# Antibody substitutions against a RelE/ParE family toxin

The surface this antibody covers is mostly helical, a mix of hydrophobic and polar side chains bordered by a strand near the N-terminus. It belongs to a RelE/ParE family toxin from a type II toxin-antitoxin system of Pseudomonadota. All structures and binding outcomes here are computed predictions, with no assay behind them.

Target sequence: MELKWTSKALSDLARLYDFLVLASKPAAARTVQSLTQAPVILLTHPRMGEQLFQFEPREVRRIFTGEYEIRYELTGQTIYVLRLWYTRENR

Starting antibody Fv: VH: QVQLVQSGAEVKKPGSSVKVSCKASGGTFSFAATHWVRQAPGQGLEWMGGIIPFLDRTDYNQRFKGRVTITADESTSTAYMELSSLRSEDTAVYYCARGGDIYTLFDVFHYWGQGTLVTVSS VL: DIVMTQTPLSLSVTPGQPASISCRSSQSLVNIFGNTSLHWYLQKPGQSPQLLIYFDSQRASGVPDRFSGSGSGTDFTLKISRVEAEDVGVYYCMQTLQLPPTFGQGTKLEIK

Folding the sequences together gives this model.
């Protein structure tokens, strides 16, 4: 099982970092590290995330870590991190 | 596919400095950690430090306290490790190693350079 | 520093036979996300290290399925189900739970 990040997900991560660094560089670094580490559990529990059926036949799911949503796709033996979202709704 | 190419072998006198380069090709240099690992002749592996350009973060093994400086040049996709105040026990092969383009793996060394032999002799 | 202890330090195996290498950490390697920050590398003679297993049990791309990793928070095992001539080299475990990352002493695998 492999974990890969799409260019869009990397772009999302860069934008989140740029936003967070305005308030605190150390906190921004910790948050980005958490966001990059959180999906690793999917290597052993690929279907733990809530399935987003609007994407069928693609198996797209999401997990949450803190105030962030991580959207991913499961394809064969590969998990693609598709998007990262900061959401106020979870506060 | 990431490839890491290091600068060539060096012979140095005690008390001098050495700066080893590690040029990356392929992947996204800014989003990966570049680590430096050394191996003395017949010995195991020892982490020296690492840099993550995207986070402007550099970490050092305290064993090298103040002797190691790690930098990166994103325009050339090149990381550098400089070791100062060289001693004979610094004779080793110095490797650069890189995490993948997958940032959950900052600390997993997917790709390794060919190694740079640094010999410190009096 | 987290101390990583490998056993055995040397191993001689008849081709086609299994091999097992143990790695023990001075503290749990399970991080706050439930991931085990333990990785395995092979350094073949005259070569740089190469990644075999990451996060305890995940095979790196291109690694044959005869290699498997398993473990609990402090005790880890790399298994080779059928040793081949190309498997000769030194095997290292590495923890990345805490700075500095630390390696075991290495286990040299030779063919009888």

Numbering is sequential along each chain and follows no antibody scheme. Each step is compared with the parent, the best design so far.

## Step 1: heavy-chain D56E, light-chain F33T and Q58D

D56E, F33T and Q58D come out far behind in the prediction and are dropped. In the parent, heavy-chain D56 forms a salt bridge with target K25, light-chain F33 covers target S34, Q37 and A38, and light-chain Q58 meets target L43. Losing the ring and putting charge beside leucine could both hurt, but the variant has no reliable pose to check.

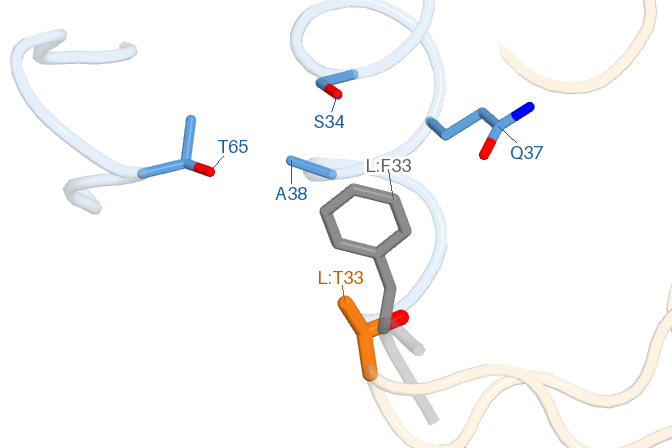
Light-chain F33T overlaid on the parent's pose near target S34, Q37 and A38, with the old side chain gray, the new orange and target residues blue. Dashes in these pictures mark polar contacts in a single prediction; a bond that most other predictions lack is treated as absent in the text.

## Step 2: light-chain G34L and N35W

G34L with N35W is predicted to be very harmful, so the parent stays. Light-chain N35 hydrogen bonds to the target backbone at Q37 and I41, while G34 only grazes that isoleucine. The variant cannot be placed confidently. Tryptophan cannot reproduce the amide's bonding, and leucine may restrict a loop that needs glycine's flexibility.

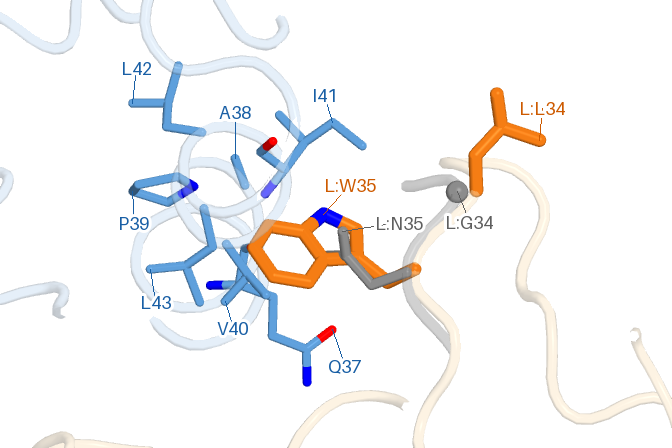
Light-chain G34L and N35W on the parent's pose, near target Q37, V40 and I41.

## Step 3: heavy-chain F54W, I102Y and F106L

F54W, I102Y and F106L fall far behind in the prediction and are discarded. Heavy-chain F54 normally rests against target A14, Y17 and V32, I102 against target W5, and F106 against target Q33 and T36. The new pose is uncertain, though crowding at the first two sites or lost coverage at the third is plausible.

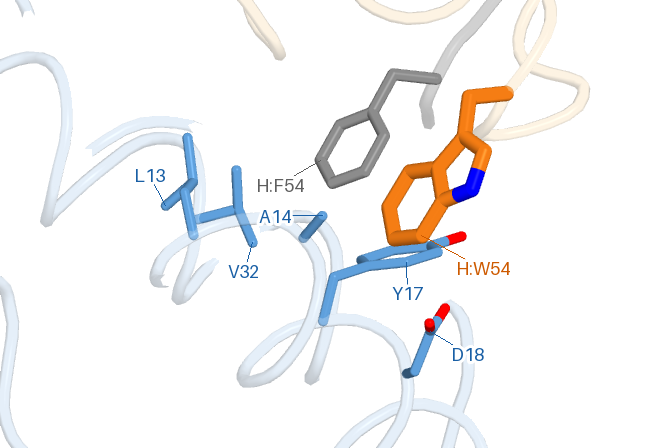
Heavy-chain F54W on the parent's pose, near target A14, Y17 and V32.

## Step 4: heavy-chain F54V and L55Y

The prediction finds F54V with L55Y harmful, and neither is kept. The original heavy-chain pair shares a largely hydrophobic patch around target Y17 and V32. Shrinking one and enlarging the other may spoil that fit, although no dependable pose confirms it.

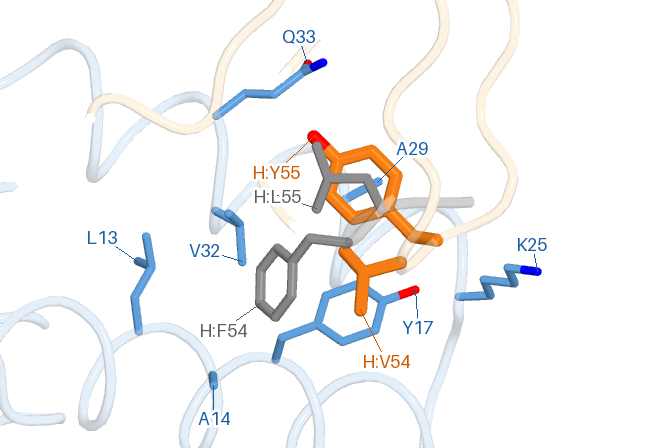
Heavy-chain F54V and L55Y beside target A14, Y17, V32 and Q33.

## Step 5: heavy-chain L55V and D56E, light-chain Y54Q

With L55V, D56E and Y54Q, the design comes out far behind in the prediction and the parent stands. Valine shortens heavy-chain L55's reach toward target Y17, V32 and Q33, while glutamate lengthens the partner of target K25. Light-chain Y54's hydrogen bond to the target M1 backbone is also at risk. With the placement uncertain, any could contribute.

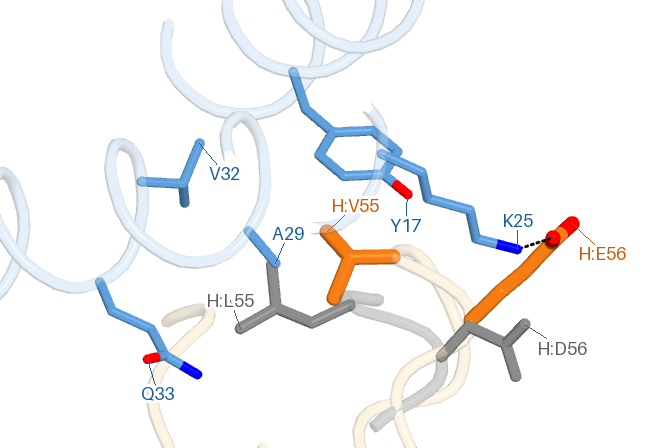
Heavy-chain L55V and D56E beside target Y17, K25 and V32.

## Step 6: heavy-chain L55Y, light-chain N35L

Combining L55Y and N35L is predicted to do considerable harm, and both are dropped. No convincing pose emerges. A leucine side chain cannot make light-chain N35's hydrogen bonds to the target backbone, and tyrosine may be too large for heavy-chain L55's place beside target Y17.

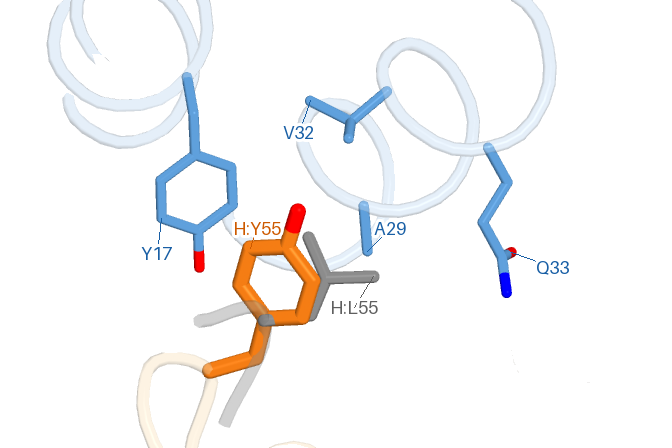
Heavy-chain L55Y on the parent's pose, near target Y17, V32 and Q33.

## Step 7: heavy-chain Y103F, light-chain Y54R

Y103F with Y54R lands far behind in the prediction, leaving the parent in place. Heavy-chain Y103, which lies against target L10, loses only its hydroxyl. Light-chain Y54 trades its ring for a flexible, positively charged group near target M1. That looks more disruptive, but the paired change and unreliable pose leave the cause open.

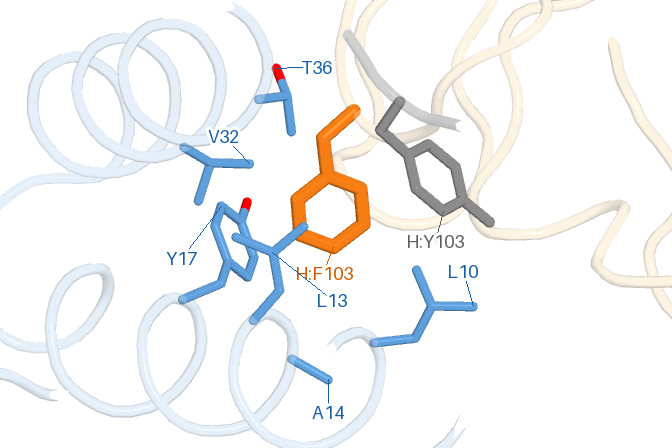
Heavy-chain Y103F on the parent's pose, near target L10 and L13.

## Step 8: heavy-chain F54E, light-chain S61H

F54E and S61H are predicted to be strongly harmful and are set aside. Light-chain S61 merely brushes target E2, whereas heavy-chain F54 covers target A14, Y17 and V32. Burying a carboxylate on that patch is probably costly, though the variant's contacts cannot be assigned.

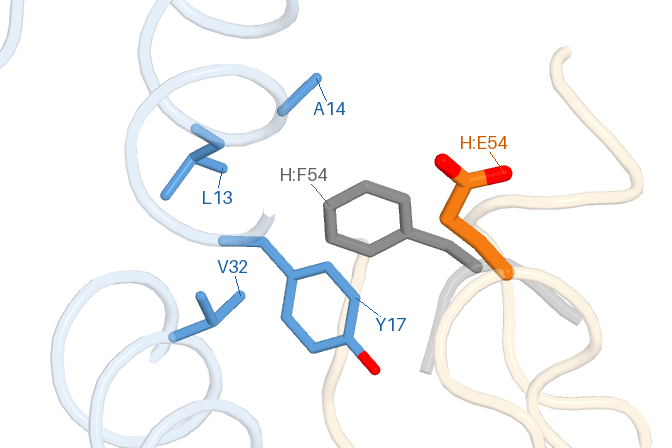
Heavy-chain F54E beside target L13, A14, Y17 and V32.

## Step 9: heavy-chain I102L and Y103P

I102L with Y103P comes out ahead in the prediction and becomes the parent. Heavy-chain L102 keeps the contact with target W5 and adds T36. Proline sits against target L13, where tyrosine met L10. Elsewhere, heavy-chain D56 loses its packing against target K25 but retains the salt bridge. The CDR-H3 loop may seat better on the helices, though neither substitution is tested alone.

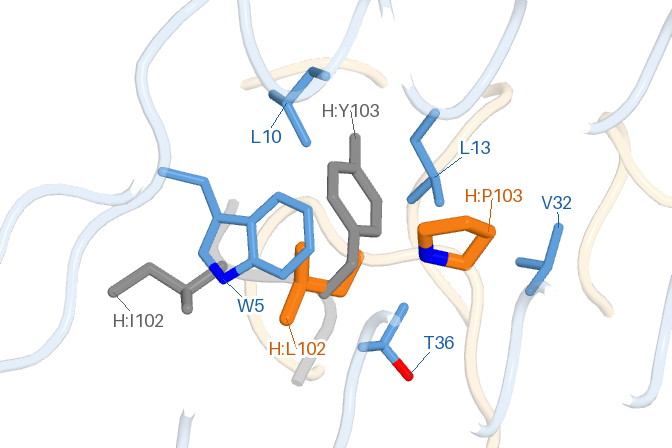
Heavy-chain I102L and Y103P near target W5, L13 and T36, with the old binder overlaid on the new pose.

## Step 10: heavy-chain T104A and L105P

T104A plus L105P is predicted to be harmful and is not carried forward. Alanine gives up threonine's contact with target T36. Proline, replacing a leucine with no steady contact, only skims target T36, Q37 and V40. Heavy-chain P103 gains target W5 and L10, but heavy-chain L102 also leaves T36, so thinner coverage there may explain the loss.

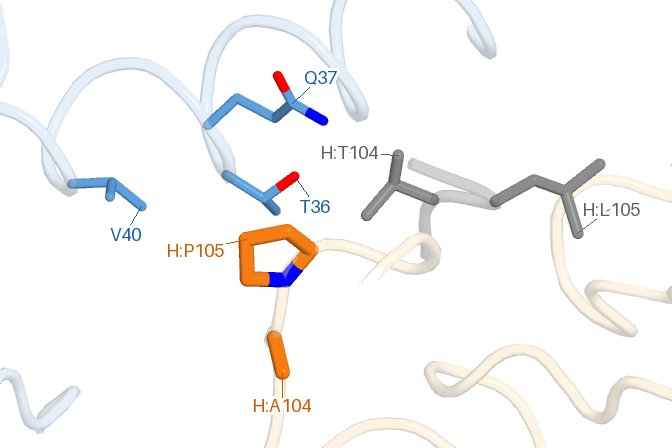
Heavy-chain T104A and L105P near target T36, Q37 and V40, with the old binder on the new pose.

## Step 11: heavy-chain F31Y, light-chain Y54D

The prediction puts F31Y with Y54D far behind, so the parent remains. Heavy-chain F31 lies on target L10 and A14, where an added hydroxyl may lack a partner. Aspartate is probably too short to replace light-chain Y54's bond to target M1. The pose is too uncertain to test either idea.

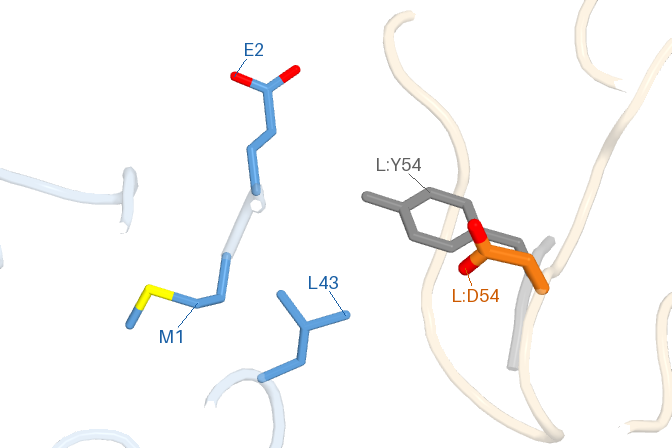
Light-chain Y54D beside target M1, E2 and L43.

## Step 12: heavy-chain L102W, light-chain F55L

L102W and F55L are predicted to be very harmful, and neither stays. Heavy-chain L102 fits against target W5 and T36, and light-chain F55 against target V40. The variant has no trustworthy placement; tryptophan may overfill the first site while leucine underfills the second.

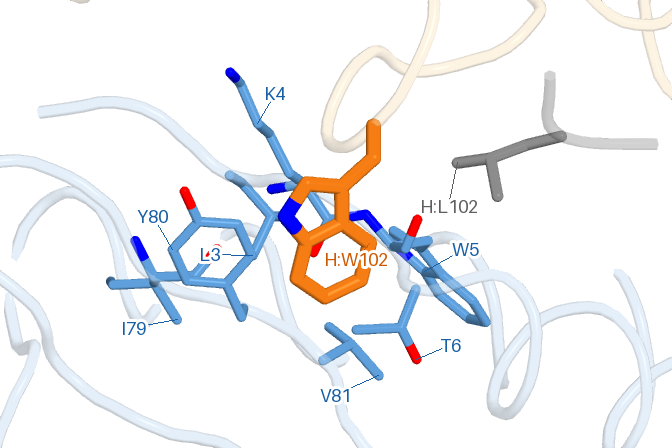
Heavy-chain L102W on the parent's pose, near target L3, K4 and W5.

## Step 13: heavy-chain D101I and P103L, light-chain Q58Y

D101I, P103L and Q58Y come out behind in the prediction and are dropped. The pose shifts, bringing heavy-chain I101 onto target V40. Heavy-chain L103 meets target L13, V32 and T36 and makes a backbone hydrogen bond to Q33, while light-chain position 58 moves from target L43 to T44.

However, the salt bridge to target K25 disappears, as do heavy-chain F31's contact with target A14 and heavy-chain T104's with target T36. The new contacts apparently do not repay these losses.

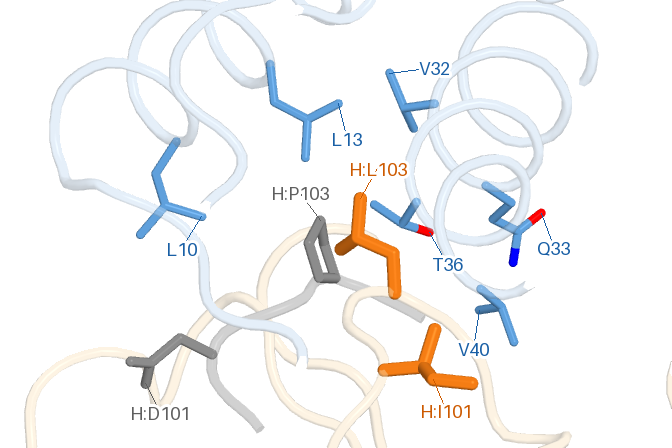
Heavy-chain D101I and P103L beside target L13, V32, T36 and V40.

## Step 14: heavy-chain L102I and L105P

L102I with L105P is predicted to be very helpful, and both enter the parent. The contacts do not explain it: heavy-chain position 102 still meets target W5 and T36, position 105 still has no steady partner, and light-chain N35 loses packing against target I41. Proline and a beta-branched isoleucine may stiffen the loop favorably. The same proline accompanies a loss in step 10, so its neighbors seem to matter.

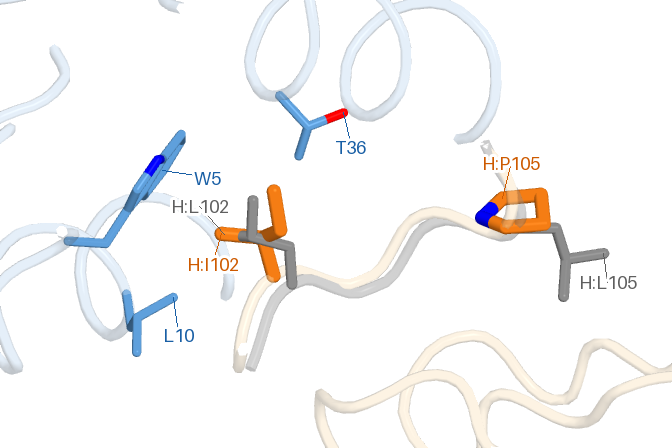
Heavy-chain L102I and L105P with target W5, L10 and T36.

## Step 15: heavy-chain D101N, light-chain N35Y and F55L

D101N, N35Y and F55L finish far behind in the prediction and are discarded. Heavy-chain D101 has only a glancing contact with target L10. Light-chain N35 and F55 both cover target V40, and N35 also bonds to the target backbone. The light-chain changes are thus the likelier cause, though the new pose is unresolved.

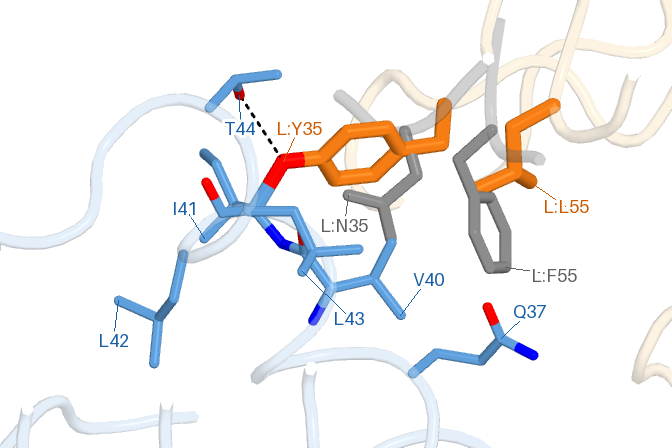
Light-chain N35Y and F55L beside target Q37, V40 and I41.

## Step 16: heavy-chain R57T, P103Y and T104A

R57T, P103Y and T104A come out ahead in the prediction, giving a new parent. Tyrosine lies against target K4, where proline met L13, and alanine touches target W5 as well as T36. Heavy-chain T57 grazes target A29 and Q33, replacing an arginine with no steady contact.

Heavy-chain I52 gains target Q33, and heavy-chain F54 trades target Y17 for L13 and V32. Heavy-chain I102's packing on target W5 and light-chain Y54's bond to target M1 are lost. Smaller residues at 57 and 104 may let the loops settle closer, but the credit belongs to the set.

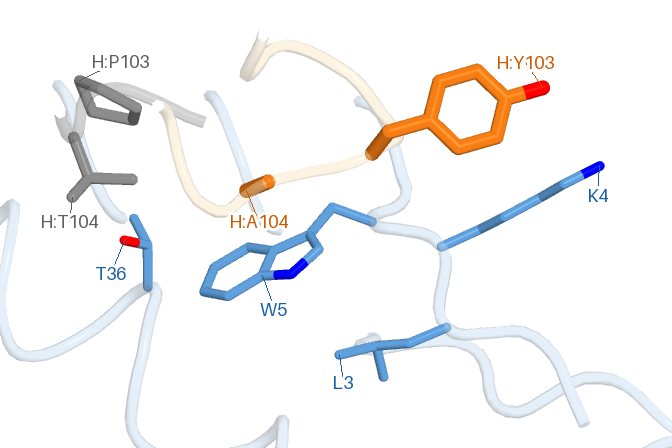
Heavy-chain P103Y and T104A near target K4, W5 and T36, with the old binder on the new pose.

## Step 17: heavy-chain I52N, Y103P and A104T

I52N, Y103P and A104T are predicted to be strongly harmful, so the parent holds. Asparagine loses target Q33, threonine loses target W5 and T36, and proline leaves target K4 for L13 and T36. Heavy-chain I102 regains target W5 and heavy-chain F54 returns to target Y17, but the latter releases L13 and V32. Heavy-chain L55 also leaves target Q33. Since P103 and T104 are tolerated earlier, looser CDR-H2 packing is a plausible contributor.

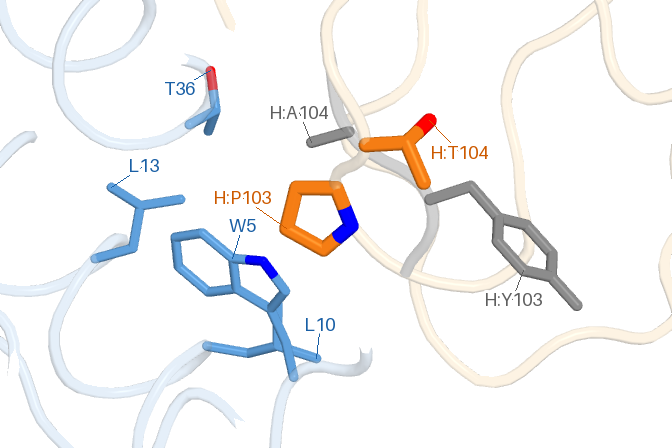
Heavy-chain Y103P and A104T near target W5, L13 and T36, with the old binder on the new pose.

## Step 18: heavy-chain L55F and F106L

L55F with F106L falls far behind in the prediction and is not kept. Heavy-chain L55 nestles against target Y17, V32 and Q33, and heavy-chain F106 covers target Q33 and T36. The swap preserves overall hydrophobicity yet yields no reliable pose, suggesting that shape matters.

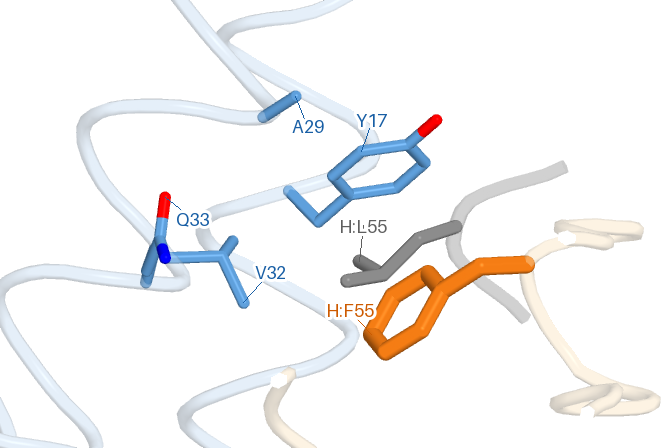
Heavy-chain L55F beside target Y17, A29, V32 and Q33.

## The resulting design

The step 16 design is the best overall and comes out far ahead of the start in the prediction. Its net substitutions are heavy-chain R57T, T104A and L105P, since positions 102 and 103 return to their starting residues.

Final sequence: VH: QVQLVQSGAEVKKPGSSVKVSCKASGGTFSFAATHWVRQAPGQGLEWMGGIIPFLDTTDYNQRFKGRVTITADESTSTAYMELSSLRSEDTAVYYCARGGDIYAPFDVFHYWGQGTLVTVSS VL: DIVMTQTPLSLSVTPGQPASISCRSSQSLVNIFGNTSLHWYLQKPGQSPQLLIYFDSQRASGVPDRFSGSGSGTDFTLKISRVEAEDVGVYYCMQTLQLPPTFGQGTKLEIK

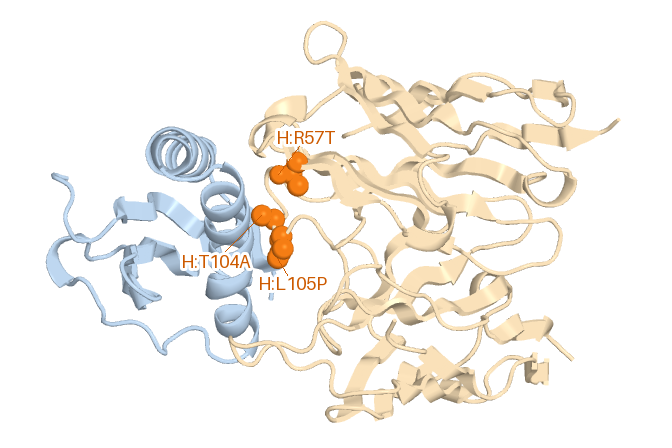
The final complex, with the target pale blue, the binder pale orange and side chains that differ from the start as orange spheres.

## What this target wants

The predictions favor closely fitted hydrophobic side chains on the helices. Heavy-chain F31 covers target L10 and A14, while heavy-chain I52, F54 and L55 span target L13, A14, Y17, V32 and Q33. Beside them, acidic heavy-chain D56 pairs with target K25.

In heavy-chain CDR-H3, they favor a combination. I102 bonds backbone to backbone with target W5, aromatic Y103 meets target K4, and compact A104 and P105 cover target W5, T36, Q37 and V40. F106 lays its ring on target Q33 and T36, and D107 hydrogen bonds to target Q37.

On the light chain, the favored residues are a small amide, N35, for the target backbone, aromatic F33 and F55 along the helix from target S34 to V40, and neutral Q58 beside target L43.

The predictions argue against resizing heavy-chain F54, L55 or F106, adding charge at heavy-chain 54, putting large aromatics at heavy-chain 102, and replacing light-chain N35, Y54 or F55. Each warning comes from combined substitutions, so the individual costs remain inferences.